# Mutating a nanobody against a streptococcal cytosolic protein

The target is a cytosolic protein from Streptococcus, possibly just one domain of it.

Target sequence: MDITNFIPSQRQAMLERFQQVEALGLGAVRIELKVANPVGIIYECYIMSGENYFSDQAVVSFRILYEKDLDRISLDVVDIPGRSSLSNYLQLLEIFEGLQHYLNREFAKVKNT

Starting nanobody: QVQLQESGGGLVQAGGSLRLSCAASGRTISNYVMGWFRQAPGKEREFVAAISWSGSATKYVDSVKGRFTISRDNSKNTVYLEMNSLKPEDTAVYYCGAIDPFQSSRFRPDNADYWGQGTQVTVSS

Predicted structure:
């Protein structure tokens, strides 16, 4: 399974983690596809305050990316016009690092099939 | 494939109310961003309202804020638009749109992955 089909196949597991972000009061997650091709994919996960969900103003964002040369799913924190408390940021980071590990474990099972 | 079917349109006097429904079939819409759009004769389709996949966030065009309410019931695979204090300028064909956030970059007036057939709303003065 190639990466462009893999990430959408994990939509339910990802949405469950995004629901955890909301349940903890950390914001609402808006995911957007930025780049998609066989050698690279980038999803940006914006953490939005409720009324700003559809705006350009995130509290913080996380980039989930795959580059062929790395042959793994990486997590980046993107420069943010908004701000989060240190406590909220650390909770978000824990959730998104857990998601990155989950995705890499699942991709390893299917990437050569 | 998602098929969307709008209902609840009709003729109403200014100041009146209507409730539009958008029933989805083929797939659950519980993980889609949903929106309502409208197109008046001779105009481009314009954004009216959107709701996030969880239902926790909404957005409205300024001209309908305080009068229209978007909501969703994922157990019924349905999205609603409650329209109150209707004005003649609200007259249009109303469309439901669905965006798969894993396949699309941003919600835009003509950027939905799936569209309904539309329902006519006519507000007389």
């Amino acid at each position: 399974m190639d990466i462009t089909n893999f990430i959408p196949s994990q939509r339910q597991a990802m949405l469950e983690r995004f629901q955890q972000v909301e349940a903890l009061g950390l914001g609402a997650v808006r995911i957007e596809l930025k780049v998609a091709n066989p050698v690279g994919i980038i999803y940006e996960c914006y953490i939005m305050s409720g009324e700003n969900y559809f705006s350009d103003q995130a509290v913080v964002s996380f980039r989930i990316l795959y580059e062929k040369d790395l042959d793994r799913i990486s997590l980046d924190v993107v420069d943010i016009p908004g701000r989060s408390s240190l406590s909220n940021y650390l909770q978000l980071l824990e959730i998104f690092e857990g998601l990155q590990h989950y995705l890499n474990r699942e991709f390893a099972k299917v990437k050569n099939t | 494939q998602v098929q969307l079917q709008e209902s609840g349109g009709g003729l109403v006097q200014a100041g009146g109310s209507l409730r539009l429904s958008c029933a989805a079939s083929g797939r659950t819409i519980s993980n889609y961003v949903m929106g309502w759009f409208r197109q008046a004769p001779g105009k481009e389709r314009e954004f009216v309202a959107a709701i996030s996949w969880s239902g926790s966030a909404t957005k409205y065009v300024d001209s309908v804020k305080g009068r229209f309410t978007i909501s969703r019931d994922n157990s019924k695979n349905t999205v609603y638009l409650e329209m109150n204090s209707l004005k003649p300028e609200d007259t249009a064909v109303y469309y439901c749109g669905a965006i798969d956030p894993f396949q699309s970059s941003r919600f835009r007036p003509d950027n939905a992955d799936y569209w309904g057939q539309g329902t006519q709303v006519t507000v007389s003065s």

The site combines a helical face (Arg11, Met14, Leu15, Phe18, Gln19, Glu22), strand residues including Val29, Ile31 and Tyr43, and a loop bearing Asn52, Tyr53 and Phe54. Numbering is sequential along each chain, not by an antibody scheme.

All structures and binding effects here come from prediction, not measurement. Each mutant is made from the incumbent, the best design so far, and its mutations are kept only if it ranks higher. Mutated residues are always the nanobody's.

## Alanine 57 to serine, lysine 59 to arginine

Predicted binding is greatly improved, and this CDR2 pair enters the incumbent. Ala57 packs only on target Tyr53; serine also reaches Asn52 and Phe54 and hydrogen-bonds to the Tyr53 backbone. Arg59, like lysine, lies against target Phe54. A small polar residue plausibly suits this loop's exposed backbone, though neither mutation is tested alone. The gain comes despite nanobody Arg106 losing its salt bridge to target Asp56.

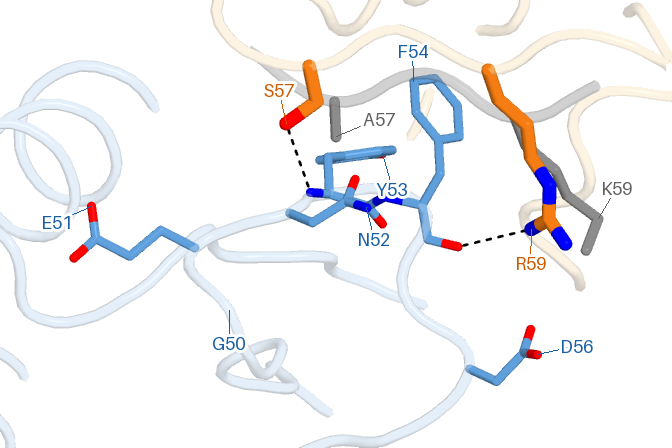
Ser57 and Arg59 beside target Asn52, Tyr53 and Phe54, with old side chains gray, new ones orange and the target blue. These views use one predicted model apiece and draw its polar contacts as dashes; the text counts only contacts that most of the models share.

## Serine 54 to arginine, proline 101 to tryptophan, phenylalanine 102 to aspartate

This mutant ranks far lower and has no reliable pose. In the incumbent, Ser54 hydrogen-bonds to target Glu22, while CDR3's Pro101 and Phe102 cover target Ile31. Phe102 also touches target Arg11, Met14 and Leu15, largely greasy surroundings that probably disfavor aspartate.

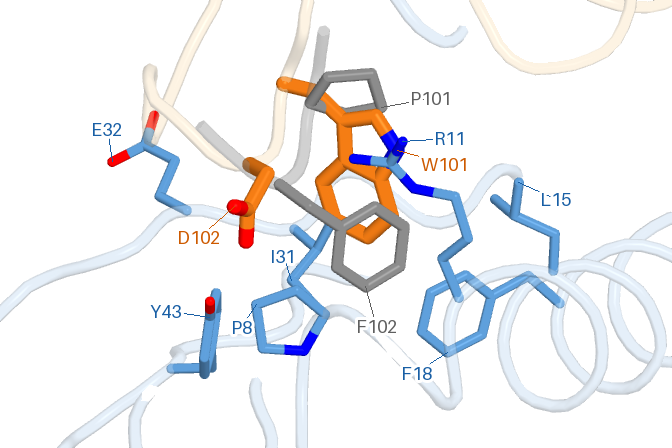
Asp102 and Trp101, overlaid on the earlier pose, near target Arg11, Leu15 and Ile31.

## Serine 54 to glycine, phenylalanine 102 to leucine

Predicted binding is sharply reduced. Without a hydroxyl, Gly54 loses the hydrogen bond to target Glu22 and only grazes it. Leu102 keeps target Arg11, Leu15 and Ile31 but loses Met14 and the backbone hydrogen bond to Tyr43. Either mutation could be responsible.

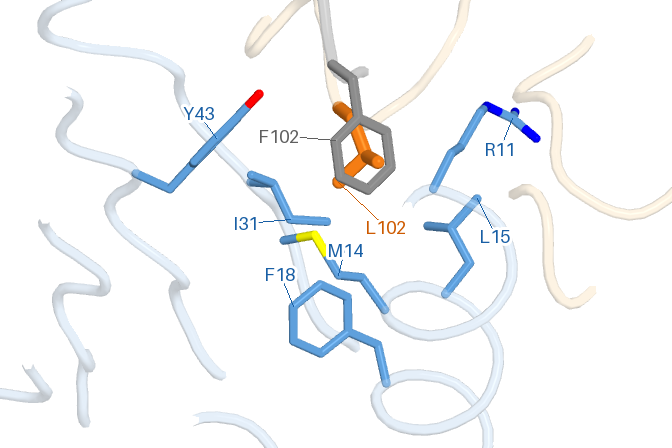
Leu102 among target Arg11, Met14, Leu15, Ile31 and Tyr43.

## Arginine 27 to glutamate, serine 57 to valine, serine 105 to phenylalanine

By the model, binding is much less likely, and the nanobody cannot be placed confidently. Glutamate in CDR1 should relieve the repulsion between Arg27 and target Arg11. But valine puts a branched hydrocarbon against the target loop, and phenylalanine adds bulk where CDR3 only brushes target Glu32 and Leu33.

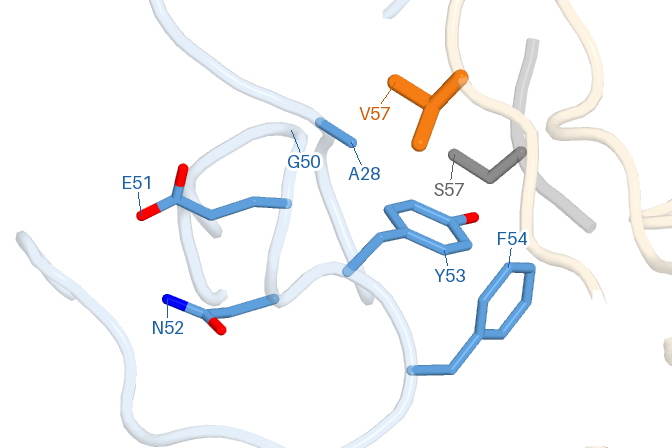
Val57 beside target Asn52, Tyr53 and Phe54.

## Valine 33 to tryptophan, phenylalanine 102 to tryptophan, proline 109 to phenylalanine

The ranking falls steeply, with the pose uncertain. CDR1's Val33 already packs on target Tyr53 and Phe54, and Phe102 sits between helix and strands, so tryptophans may crowd both places. Pro109, in CDR3, has no steady contact to lose.

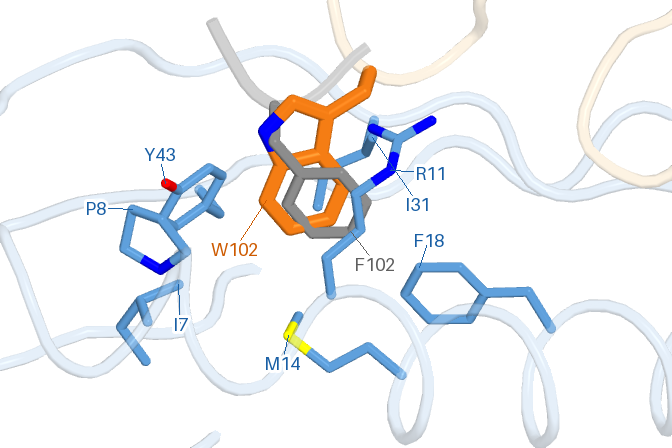
Trp102 near target Arg11, Met14, Ile31 and Tyr43.

## Arginine 59 to glutamine, aspartate 100 to glutamate, proline 109 to leucine

Predicted binding drops heavily, and no dependable complex emerges. Arg59 packs on target Phe54, and CDR3's Asp100 forms a salt bridge with target Arg11. Glutamate preserves the charge, so reach might matter, but the other mutations confound that reading.

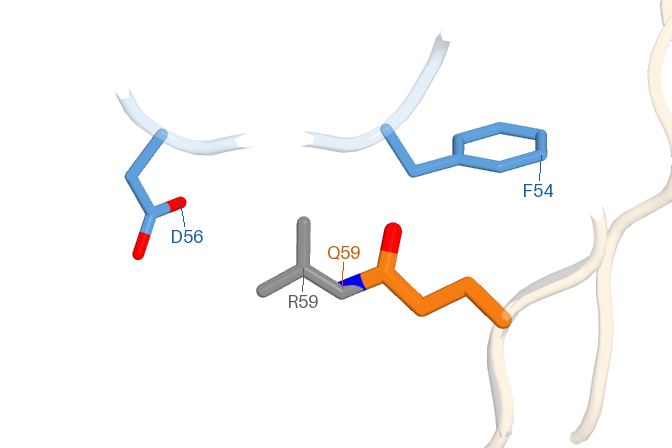
Gln59, overlaid on the earlier pose, near target Phe54 and Asp56.

## Tryptophan 53 to proline, serine 57 to threonine

These CDR2 mutations rank far lower. Trp53 spreads across target Leu15, Phe18, Gln19 and Tyr53; the much smaller proline retains only Tyr53. Thr57 keeps target Asn52 and Phe54 but, despite its hydroxyl, loses the backbone hydrogen bond. The nanobody's hold on both helix and loop appears to suffer.

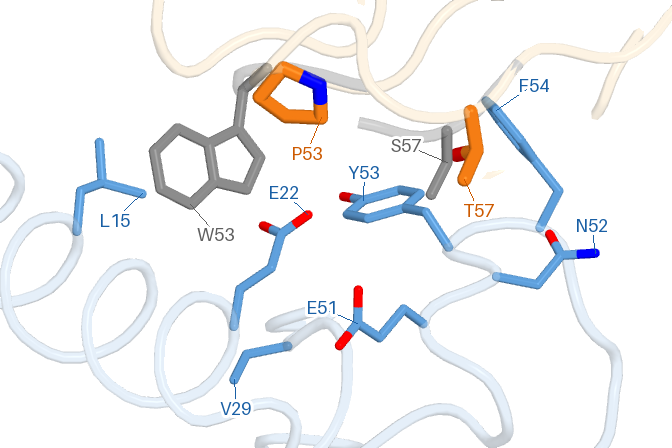
Thr57 and Pro53 with target Leu15, Glu22, Tyr53 and Phe54.

## Threonine 58 to phenylalanine, proline 101 to phenylalanine, phenylalanine 102 to isoleucine

The model finds this mutant much less likely to bind and leaves its placement unresolved. CDR2's Thr58 only skims target Phe54. The other mutations reshape the CDR3 pair covering target Ile31, suggesting that hydrophobicity alone may not suffice.

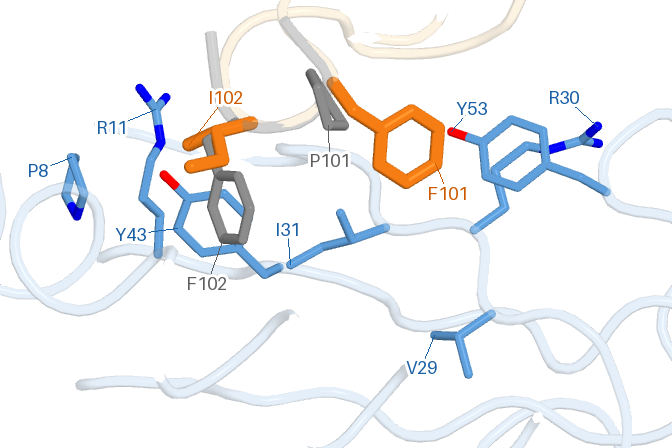
Ile102 and Phe101, overlaid on the earlier pose, near target Arg11, Ile31 and Tyr43.

## Serine 57 to glutamine, threonine 58 to valine, arginine 59 to glutamine

Predicted binding is much reduced. The longer Gln57 contacts target Ala28, Glu51 and Tyr53, giving up Asn52, Phe54 and the backbone hydrogen bond. Val58 is marginal, and Gln59 still packs on target Phe54. Position 57 is the likeliest cause, since its contacts change most.

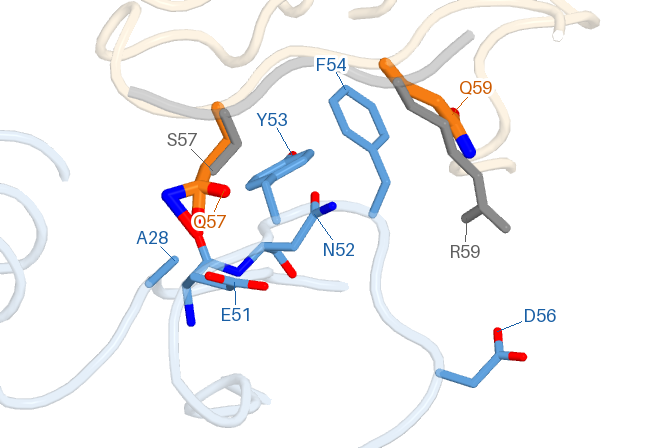
Gln57 and Gln59 with target Ala28, Glu51, Tyr53 and Phe54.

## Serine 57 to glycine, phenylalanine 102 to leucine

This pair ranks far lower, without a trustworthy pose. Glycine removes the side chain nestled against target residues 52 to 54 and may loosen CDR2. Leucine's share in the result cannot be separated.

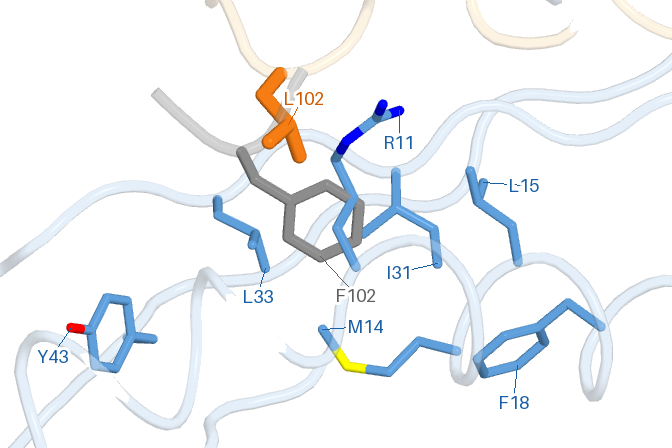
Leu102 near target Met14, Leu15, Ile31 and Tyr43.

## Valine 33 to phenylalanine, tryptophan 53 to methionine, phenylalanine 102 to lysine

Binding becomes far less likely in the model, which settles on no clear pose. Three hydrophobic contacts change together, and lysine may be especially awkward, bringing positive charge beside target Arg11.

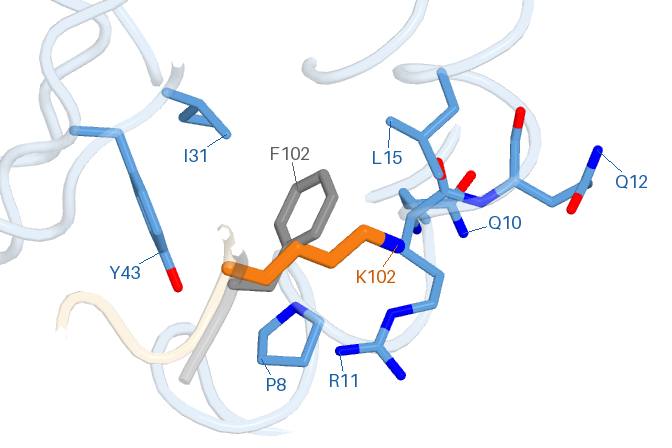
Lys102, overlaid on the earlier pose, near target Arg11, Leu15 and Ile31.

## Tryptophan 53 to phenylalanine, aspartate 100 to glutamine, serine 104 to tryptophan

Again the ranking is much lower and the pose unreliable. Phenylalanine offers the helix a smaller ring, neutral glutamine cannot form the salt bridge to target Arg11, and tryptophan adds CDR3 bulk where serine scarcely meets target Leu33.

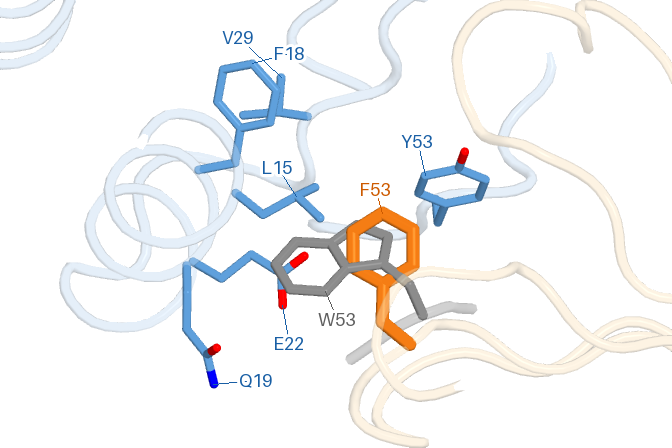
Phe53, overlaid on the earlier pose, near target Leu15, Phe18 and Gln19.

## Asparagine 31 to leucine, tyrosine 32 to glutamate, phenylalanine 102 to leucine

Predicted binding is improved, and this mutant becomes the incumbent. In CDR1, Asn31 packs only on target Leu15, whereas leucine also reaches Arg11 and Phe18, suiting the hydrophobic helix face. Tyr32 has no steady contact, but Glu32 forms a salt bridge with target Arg11.

Leu102 exchanges target Leu15 for Tyr43 packing and keeps the backbone hydrogen bond. Nanobody Trp53 gains contact with target Glu22 and a hydrogen bond to the Val29 backbone. Leu102 also appears in two poorly ranked mutants, so CDR1 plausibly supplies the gain, though no mutation is isolated.

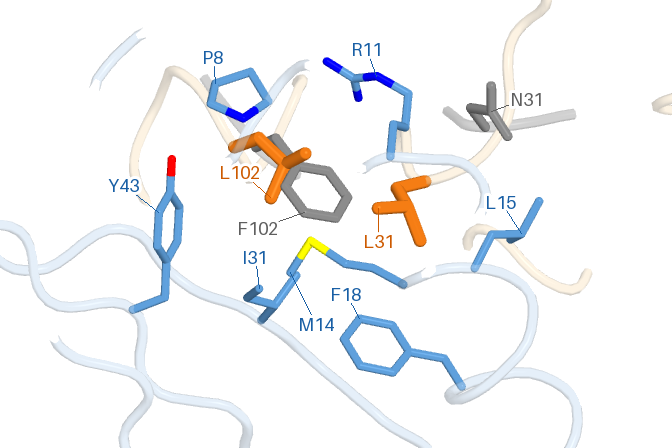
Leu102 and Leu31 against target Arg11, Met14, Leu15, Phe18 and Tyr43.

## Leucine 31 to isoleucine, serine 56 to asparagine, threonine 58 to histidine

The mutant ranks far below the new incumbent, and its docking is uncertain. Isoleucine branches closer to the backbone and may fit target Leu15 and Phe18 less well. Asparagine could disturb the hydrogen bond from CDR2's Ser56 to target Glu22.

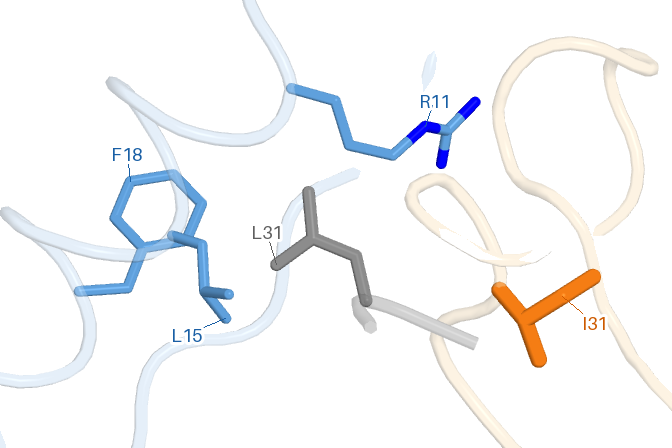
Ile31, overlaid on the earlier pose, near target Arg11, Leu15 and Phe18.

## Tryptophan 53 to threonine, aspartate 100 to tryptophan, glutamine 103 to tryptophan

Predicted binding is greatly reduced, with no convincing pose. Threonine cannot span the helix face as Trp53 does, and Trp100 removes an acidic partner of target Arg11. CDR3's Gln103 makes only slight contact, with target Pro8 and Leu33.

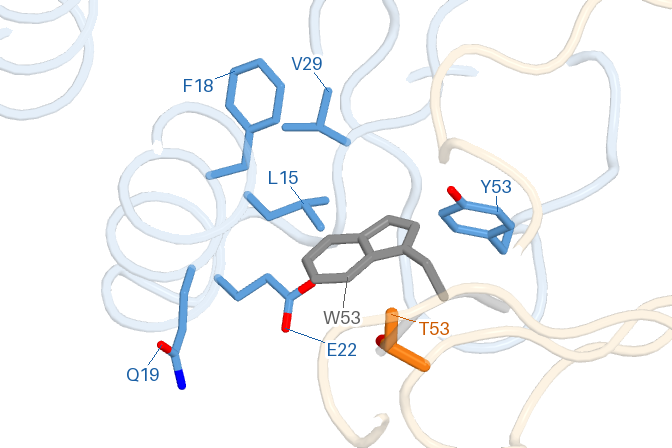
Thr53 near target Leu15, Phe18, Glu22 and Val29.

## Arginine 59 to histidine, aspartate 100 to glycine

By the model, this mutant is far less likely to bind, and its orientation is doubtful. Histidine shortens the side chain resting on target Phe54, while glycine removes a salt bridge to target Arg11. Nanobody Glu32 is not enough to rescue the pair.

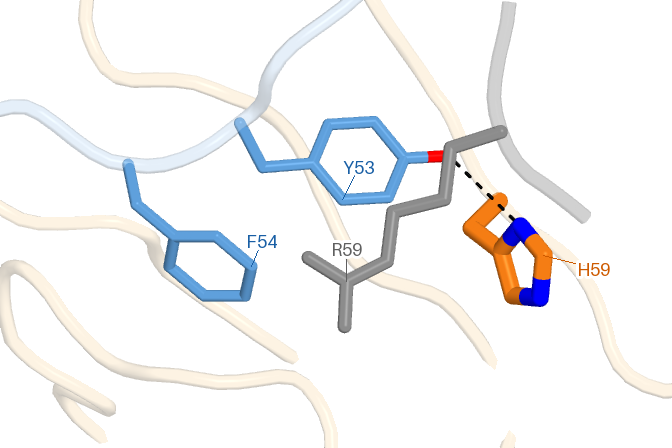
His59 beside target Tyr53 and Phe54.

## Arginine 27 to glycine, leucine 31 to arginine, serine 57 to glycine

The ranking drops sharply, and no pose is well supported. Gly27 removes one positive charge near target Arg11, but Arg31 introduces another in place of hydrophobic packing. Gly57 again strips a side chain from the loop contact.

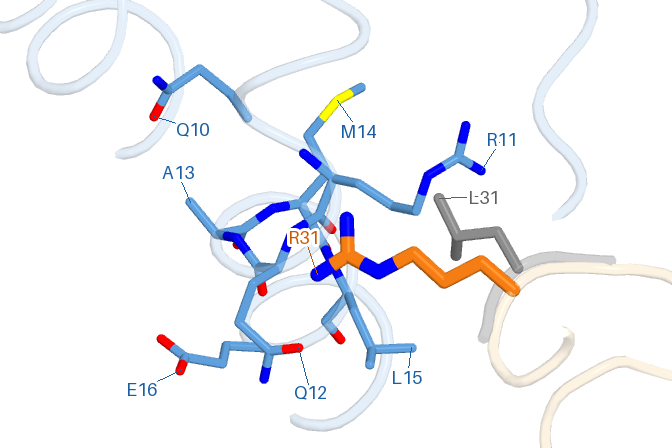
Arg31, overlaid on the earlier pose, near target Arg11, Met14 and Leu15.

## Serine 52 to threonine, serine 56 to proline, threonine 58 to tryptophan

Predicted binding is much weaker, and the complex is poorly defined. Thr52 adds a methyl where serine packs on target Tyr53, and proline cannot donate Ser56's hydrogen bond to target Glu22. With bulky Trp58, these mutations may distort CDR2.

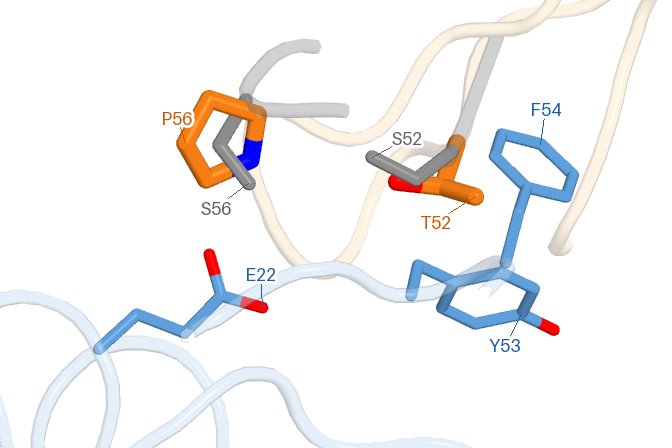
Thr52 and Pro56, overlaid on the earlier pose, near target Glu22, Tyr53 and Phe54.

## The resulting design

The best design carries Leu31, Glu32, Ser57, Arg59 and Leu102. It ranks far above the start, with a confidently predicted interface.

Final sequence: QVQLQESGGGLVQAGGSLRLSCAASGRTISLEVMGWFRQAPGKEREFVAAISWSGSSTRYVDSVKGRFTISRDNSKNTVYLEMNSLKPEDTAVYYCGAIDPLQSSRFRPDNADYWGQGTQVTVSS

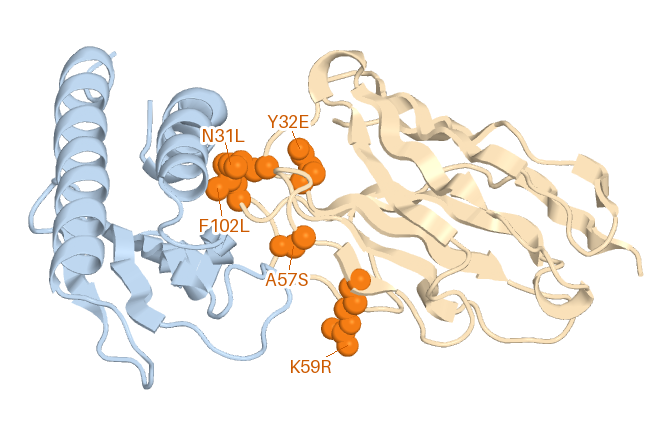
The final complex, target pale blue and nanobody pale orange, with mutated side chains as orange spheres.

## What this target wants

On the helix, the predictions favor hydrophobic cover for target Leu15 and Phe18, from nanobody Leu31 and Trp53, flanked by polar partners: acidic Glu32 and Asp100 for target Arg11, and the Ser54 and Ser56 hydroxyls for target Glu22. Over target Ile31, they favor Pro101 and leucine or phenylalanine at 102, with a backbone hydrogen bond to Tyr43. Against the target's Tyr53 and Phe54, they favor compact Val33, Ala50, Ser52 and Ser57, plus the long Arg59.

They argue against shrinking Trp53, replacing Asp100 or the CDR2 serines, charging positions 31 or 102, and adding large aromatics at the rim. Every mutant combines mutations, so these single-position preferences remain inferences.